A nanobody against a HicB-like antitoxin domain

A glutamine on a strand of the target, a HicB-like antitoxin domain-containing protein, marks the spot where this nanobody's CDR1 and CDR3 converge. From there CDR3 follows the strand and reaches a neighboring helix. Every structure here is a model, and every binding outcome is a prediction drawn from such models, not a measurement.

Target sequence: MKFNVTLDRDEDGIWIVECPSIPGCVSQGNTKEEALENIQDAIAACLQVRAERGFPLTIETQQVEVIA

Starting nanobody: AVQLQASGGGFVQPGGSLRLSCAASGFTLRPLLRGWFRQAPGKEREFVSAINLFGGTTYYADSVKGRFTISRDNSKNTVYLQMNSLRAEDTATYYCAADTFASDLADDPKMYSYWGQGTQVTVSS

Here is the predicted structure of the unmutated complex.
């Protein structure tokens, strides 16, 4: 499966990665590569627990056009 | 080495209060998920409370809601569990746990990679 993630840096320069389609799923890393590896592990753990509990694995996401 | 040090346990009478502390050290990335679990002899480990430090959301087991409060001091990398109105059934070893990623599934022990040694809480009947 493939997941879109958002990347940002906090005030200390730590990479913060969120997976919008999995509620509350956030990871971090000292480098971008570390953070992207860590979000993979976080997603896998969340999916496992969500499956065990009979929850939907993900929530719906959509693109919208904005005039800029 | 990563360490979680739980403290603050002890003997207390029913209706009394205790505050547990869990200090984290040795992490190269600060933990984002901090939780408390407990286990009485002969029982399964159960979820007590957690805090998602990304956003500050707190979680409580139904059995402790209104009596226990989780809080944090980020400058000390420490979380606290204020336990009020203690009952005999709160007697257990209390374990703190942490992970470097966060999740809404904070009540599941599989979300936590790091575990402390525990601190004993005994509520005399």
């Amino acid at each position: 499966m493939k997941f879109n993630v958002t990347l940002d840096r906090d005030e200390d320069g730590i990479w913060i990665v969120e997976c919008p389609s999995i509620p509350g799923c956030v990871s971090q890393g000292n480098t971008k590569e570390e953070a992207l590896e860590n979000i993979q592990d976080a997603i896998a753990a969340c999916l496992q627990v969500r499956a065990e509990r009979g929850f939907p694995l993900t929530i719906e996401t959509q693109q919208v056009e904005v005039i800029a | 080495a990563v360490q979680l040090q739980a403290s603050g346990g002890g003997f207390v009478q029913p209706g009394g209060s205790l505050r547990l502390s869990c200090a984290a050290s040795g992490f190269t990335l600060r933990p984002l998920l901090r939780g408390w679990f407990r286990q009485a002899p002969g029982k399964e480990r159960e979820f007590v409370s957690a805090i998602n430090l990304f956003g500050g959301t707190t979680y409580y087991a139904d059995s402790v809601k209104g009596r226990f409060t989780i809080s944090r001091d980020n400058s000390k990398n420490t979380v606290y569990l204020q336990m009020n109105s203690l009952r005999a059934e709160d007697t257990a070893t209390y374990y703190c746990a942490a992970d470097t990623f966060a999740s809404d599934l904070a009540d599941d022990p599989k979300m936590y990679s790091y575990w402390g040694q525990g601190t004993q809480v005994t509520v005399s009947s």

Numbering is sequential along each chain, not by an antibody scheme. Each variant is built on the incumbent, the best design so far.

1. The first variant carries L29H and D104S. In CDR1, L29 rests on target I14, Q28 and G29, while D104 in CDR3 grazes target P23 and G24. Predicted affinity falls below the incumbent's. The variant cannot be placed reliably, but histidine may be a poor substitute for leucine's aliphatic packing.

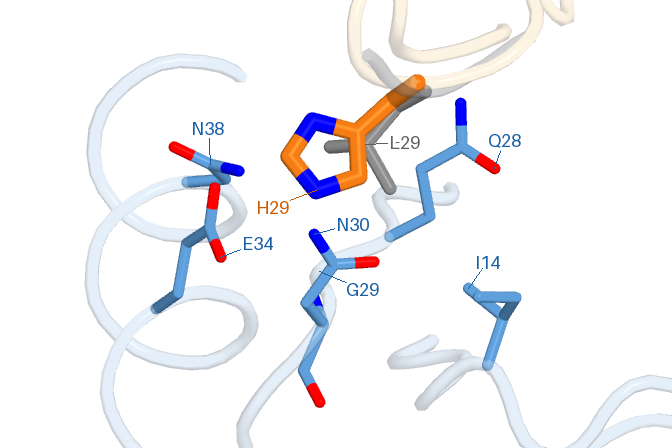
L29H beside target I14, Q28 and G29, with the old side chain gray, the new one orange and target residues blue. Each close-up shows one of several predicted models, with close polar atoms joined by dashes; a bond that most other predictions lack is treated as absent in the text.

2. D107Y and M111R both alter CDR3, where D107 forms a salt bridge with target R53 and M111 lies on helix residues A45, C46 and V49. The variant's predicted affinity decreases sharply, and no dependable pose emerges. Losing an ion pair and pushing a charge onto a nonpolar patch could each be responsible.

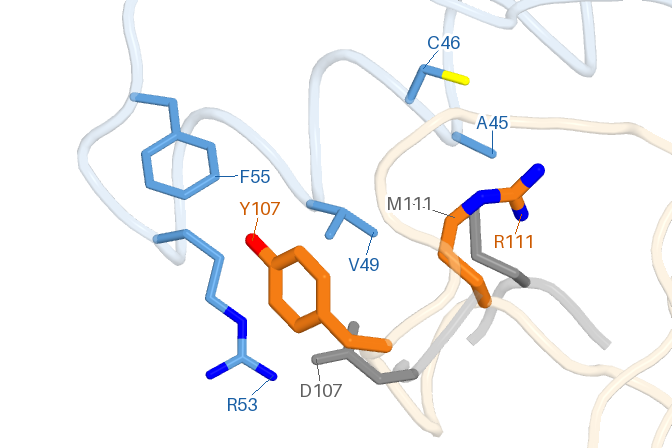
M111R and D107Y with target A45, C46, V49 and R53.

3. L29Y and D104L replace the leucine on target I14, Q28 and G29 and the aspartate near target P23. The computed call is that binding is down. With no trustworthy structure to inspect, one guess is that rings fit badly at binder position 29, though position 104 changes alongside it both times.

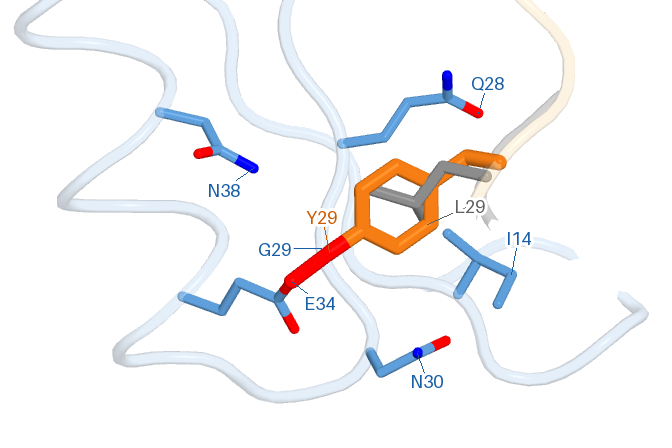
L29Y with target I14, Q28 and G29.

4. N52M changes a CDR2 residue with no steady partner, and F101K a CDR3 ring lying against target S27 and A42. Binding is predicted to be preserved, and the incumbent stays. K101 still touches A42, perhaps through its methylene chain, but not S27, and binder F54 loses contact with target E18.

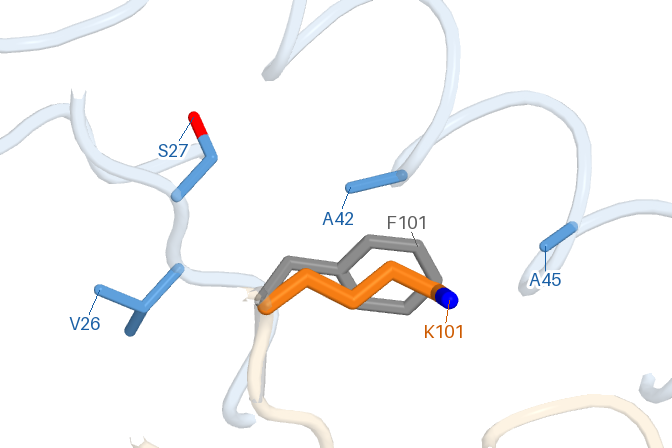
F101K with target V26, S27, A42 and A45.

5. L29I alters the leucine on target I14, Q28 and G29, and L105Y the CDR3 leucine on target C46 and V49. In the model this variant is probably indistinguishable from the incumbent. I29 keeps the same partners, as suits a similar aliphatic residue. Y105 adds packing and a hydrogen bond to target R50, possibly offset by the loss of binder T100's bond to Q28 and binder K110's packing against V49.

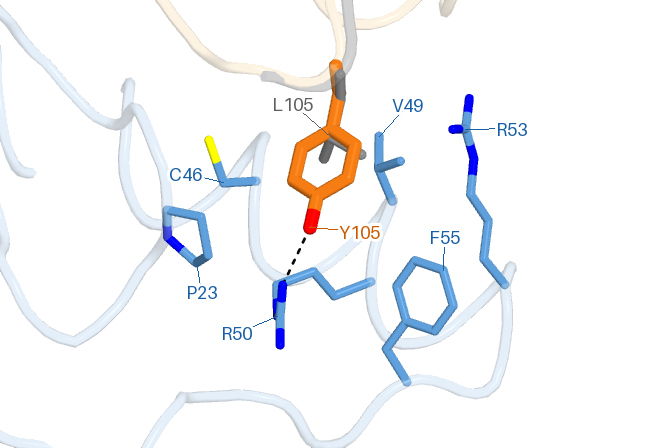
L105Y with target C46, V49 and R50.

6. Next come R30I and S103N. In CDR1, R30 pairs with target D10 and makes a backbone hydrogen bond to Q28; in CDR3, S103 bonds backbone to backbone with target G24. The predicted verdict is neutral. Both backbone bonds survive, and N103 gains target C46 while binder T100 loses its bond to Q28. The D10 salt bridge looks dispensable.

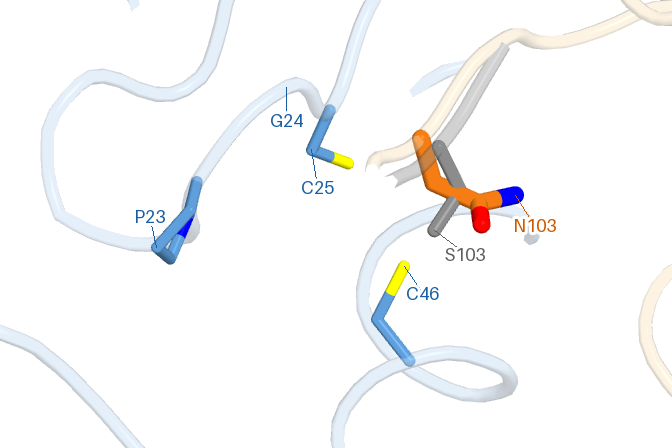
S103N with target P23, G24, C25 and C46.

7. L29T and F101Q put polar groups where leucine meets target I14, Q28 and G29 and phenylalanine meets target S27 and A42. Computed affinity stands below the incumbent's, with no reliable pose. Since binder position 101 accepts lysine, suspicion leans toward threonine, which offers less nonpolar surface than leucine or isoleucine.

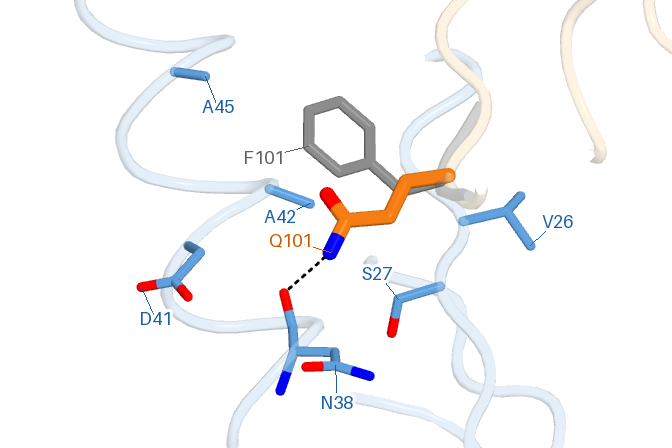
F101Q with target S27, N38, D41 and A42.

8. L105V and M111S shorten side chains that share target C46 and V49, with M111 also covering A45. The variant's expected affinity decreases steeply. Its placement is uncertain, but both mutations plausibly strip packing from the helix.

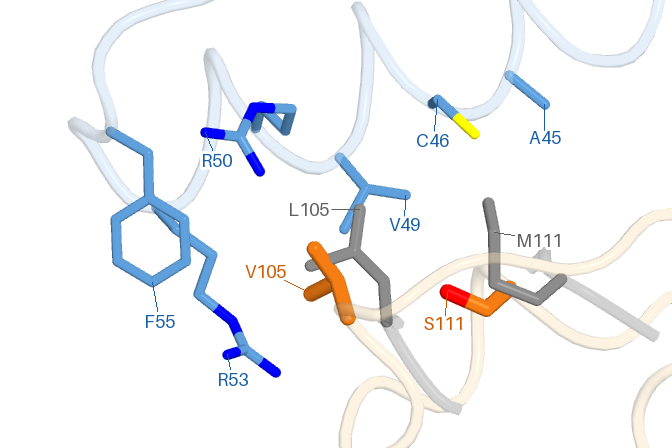
L105V and M111S with target A45, C46, V49 and R50.

9. F54Y adds a hydroxyl to the CDR2 ring on target I16, E18 and V26, while K110S removes a CDR3 lysine that leans on target V49 and pairs with E52. Predicted binding is flat, so the starting design remains the incumbent. Y54 keeps the ring's contacts, and S110 only brushes V49. The E52 salt bridge apparently contributes little.

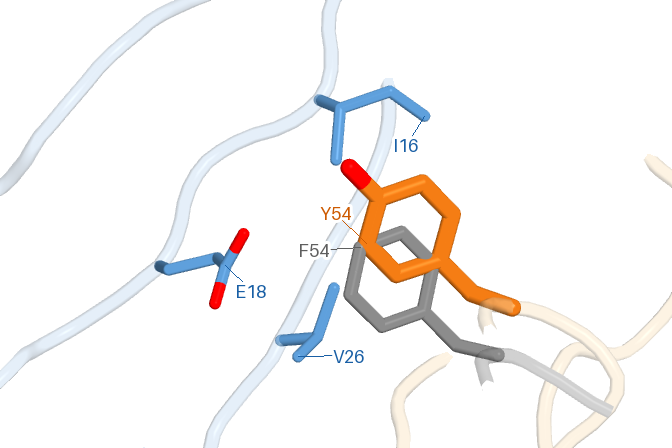
F54Y with target I16, E18 and V26.

10. L33S in CDR1 and G55T in CDR2 change residues that have no steady contact with the target. Predicted binding is greatly improved, and this variant becomes the incumbent. Neither new residue engages the target, but binder L32 now extends to target V26 and S27, and binder D104 gains a backbone hydrogen bond with target P23. The loops may be settling differently, though neither mutation can be credited alone.

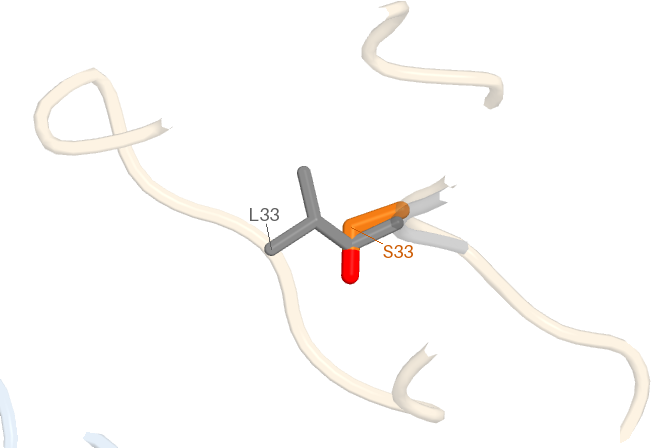
L33S, with no target residue near enough to draw.

11. D104A replaces the aspartate now bonded to target P23, and L105D a leucine now touching target C46, V49, R50 and F55. The modeled affinity is probably no different from the incumbent's, and neither mutation is kept. A104 retains the P23 packing and backbone bond. D105 gives up C46 and F55 for a salt bridge to R50, seemingly an even trade here.

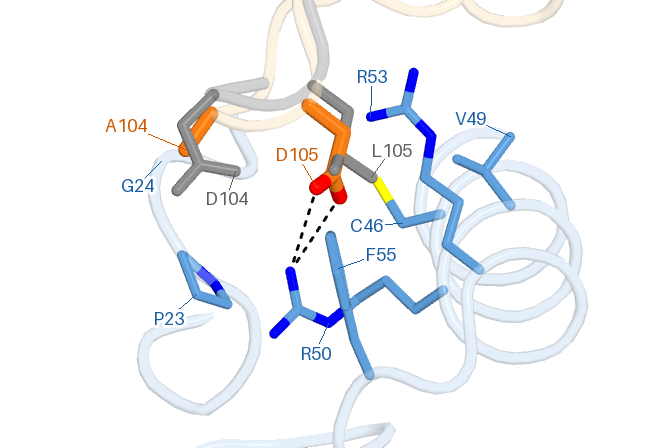
L105D and D104A with target P23, C46, V49, R50 and F55.

12. L105D returns with K110S, replacing that same leucine and the lysine on target V49 and E52. The predicted verdict is favorable, and both pass into a new incumbent. D105 pairs with target R50, S110 hardly reaches V49, and binder S103 gains target C25. A more negative loop may suit the helix's arginines. Each mutation has appeared in a neutral pair, so the gain may depend on context.

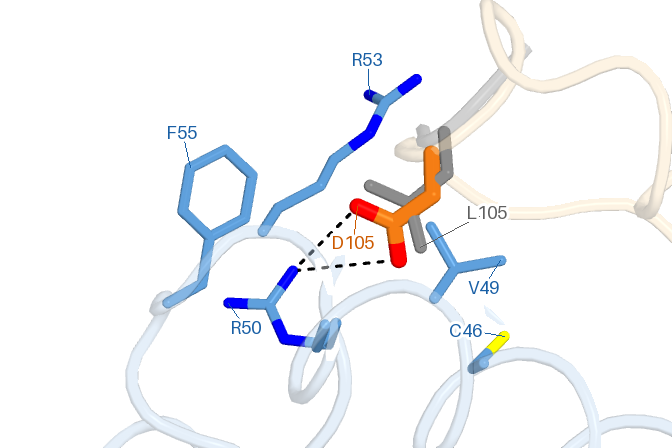
L105D with target V49, R50 and R53.

13. L32V shortens the CDR1 leucine spanning target V26, S27 and Q28, and T100V removes the hydroxyl from a CDR3 residue with a backbone bond to Q28. Predicted affinity stands far below the incumbent's. No convincing pose results; valine may fall short of the strand at position 32, or the threonine hydroxyl may help shape CDR3.

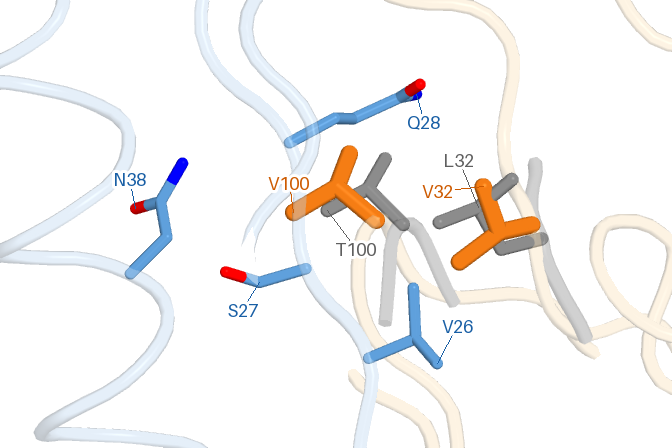
L32V and T100V with target V26, S27 and Q28.

14. F54K and S103E introduce charges in place of the ring on target I16, E18 and V26 and the serine against target C25. The variant's computed affinity decreases heavily, and its orientation is unresolved. Lysine lacks the flat face that phenylalanine and tyrosine share, and glutamate may be too long or too charged for a spot that accepts asparagine.

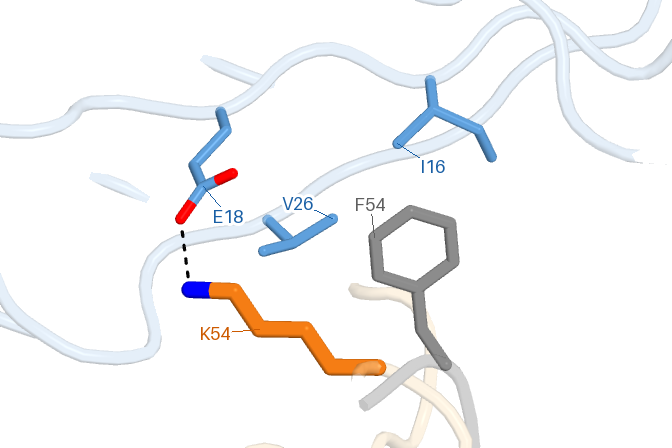
F54K with target I16, E18 and V26.

15. D105L restores leucine at the salt bridge to target R50, while M111I branches the side chain on target A45, C46 and V49. The model's call is that binding is far down. L105 touches C46, V49 and R50 without the ion pair, I111 only grazes V49, and binder S103 leaves target C25. Since leucine serves adequately in earlier incumbents, lost methionine packing seems the larger problem.

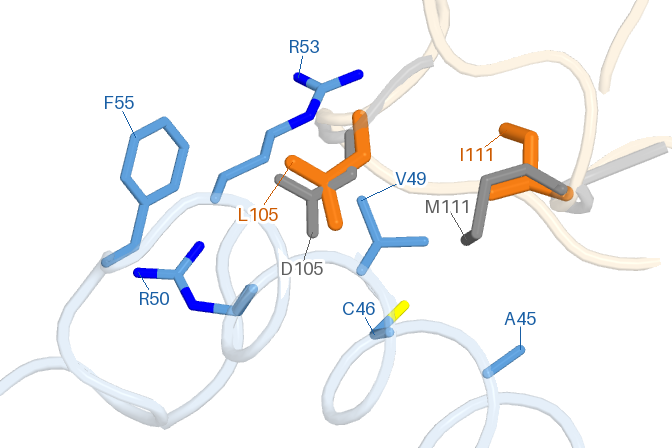
D105L and M111I with target A45, C46, V49 and R50.

16. L32R replaces the leucine across target V26, S27 and Q28, and D104I the aspartate on target P23. Binding is predicted to be severely impaired, and the new contacts cannot be read with confidence. Arginine may be hard to bury against the strand, and a beta-branched isoleucine could strain CDR3.

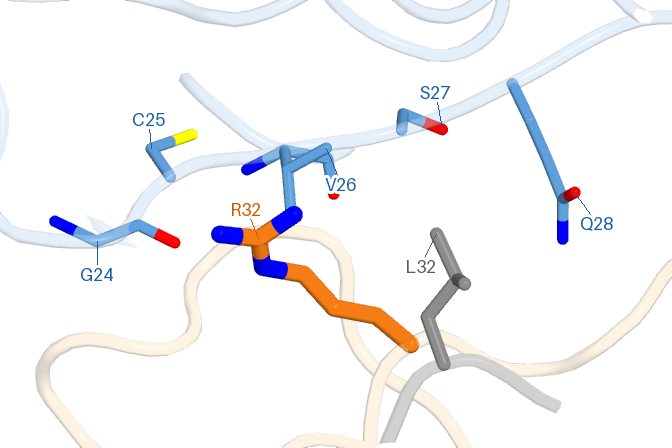
L32R, laid onto the earlier design's pose, with target V26, S27 and Q28.

17. T100Q and D104Y enlarge residues that make backbone bonds to target Q28 and P23, respectively. By prediction, this variant is probably much looser than the incumbent. There is no firm pose to explain why, although extra bulk could keep the backbones from meeting.

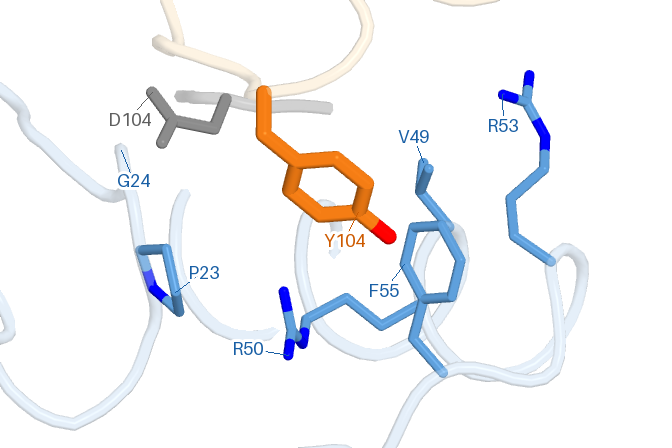
D104Y with target P23, G24, R50 and F55.

18. L32F enlarges the leucine on target V26, S27 and Q28, and S110Y the serine skimming target V49. The computed verdict is strongly unfavorable. Yet F32 keeps its partners and adds target I16, while Y110 lies on target A45, Q48 and V49. The contacts do not explain the loss, though crowding is possible.

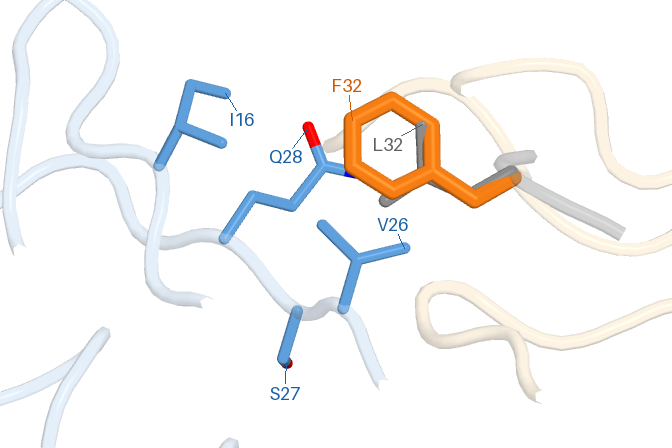
L32F with target I16, V26, S27 and Q28.

The best design overall is variant 12, carrying L33S, G55T, L105D and K110S. It is predicted to bind far better than the start, with a confidently modeled interface.

Final nanobody: AVQLQASGGGFVQPGGSLRLSCAASGFTLRPLSRGWFRQAPGKEREFVSAINLFTGTTYYADSVKGRFTISRDNSKNTVYLQMNSLRAEDTATYYCAADTFASDDADDPSMYSYWGQGTQVTVSS

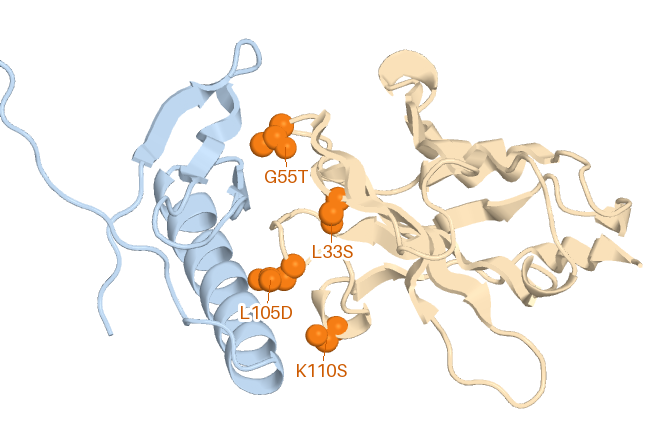
The final complex, target pale blue and binder pale orange, with side chains that differ from the start as orange spheres.

The predictions favor a binder that holds both the strands and the helix. On the strands, they favor leucine or isoleucine at binder position 29, leucine at 32 across target V26 to Q28, and an aromatic ring at 54 over target I16 and V26. Backbone hydrogen bonds tie binder R30 and T100 to target Q28, binder A102 to target V26, and binder D104 to target P23. The binder's S33 and T55, taken together, appear to support this arrangement indirectly.

On the helix, the models favor methionine at binder position 111 against target A45, C46 and V49, with aspartates at 105, 107 and 108 facing target R50 and R53, and serine at 110 accompanying D105. They argue against replacing binder L32 or M111, against charges at 54 and 103, and against bulk at 100 and 104, although each warning rests on paired mutations. Added contacts alone do not ensure tighter predicted binding.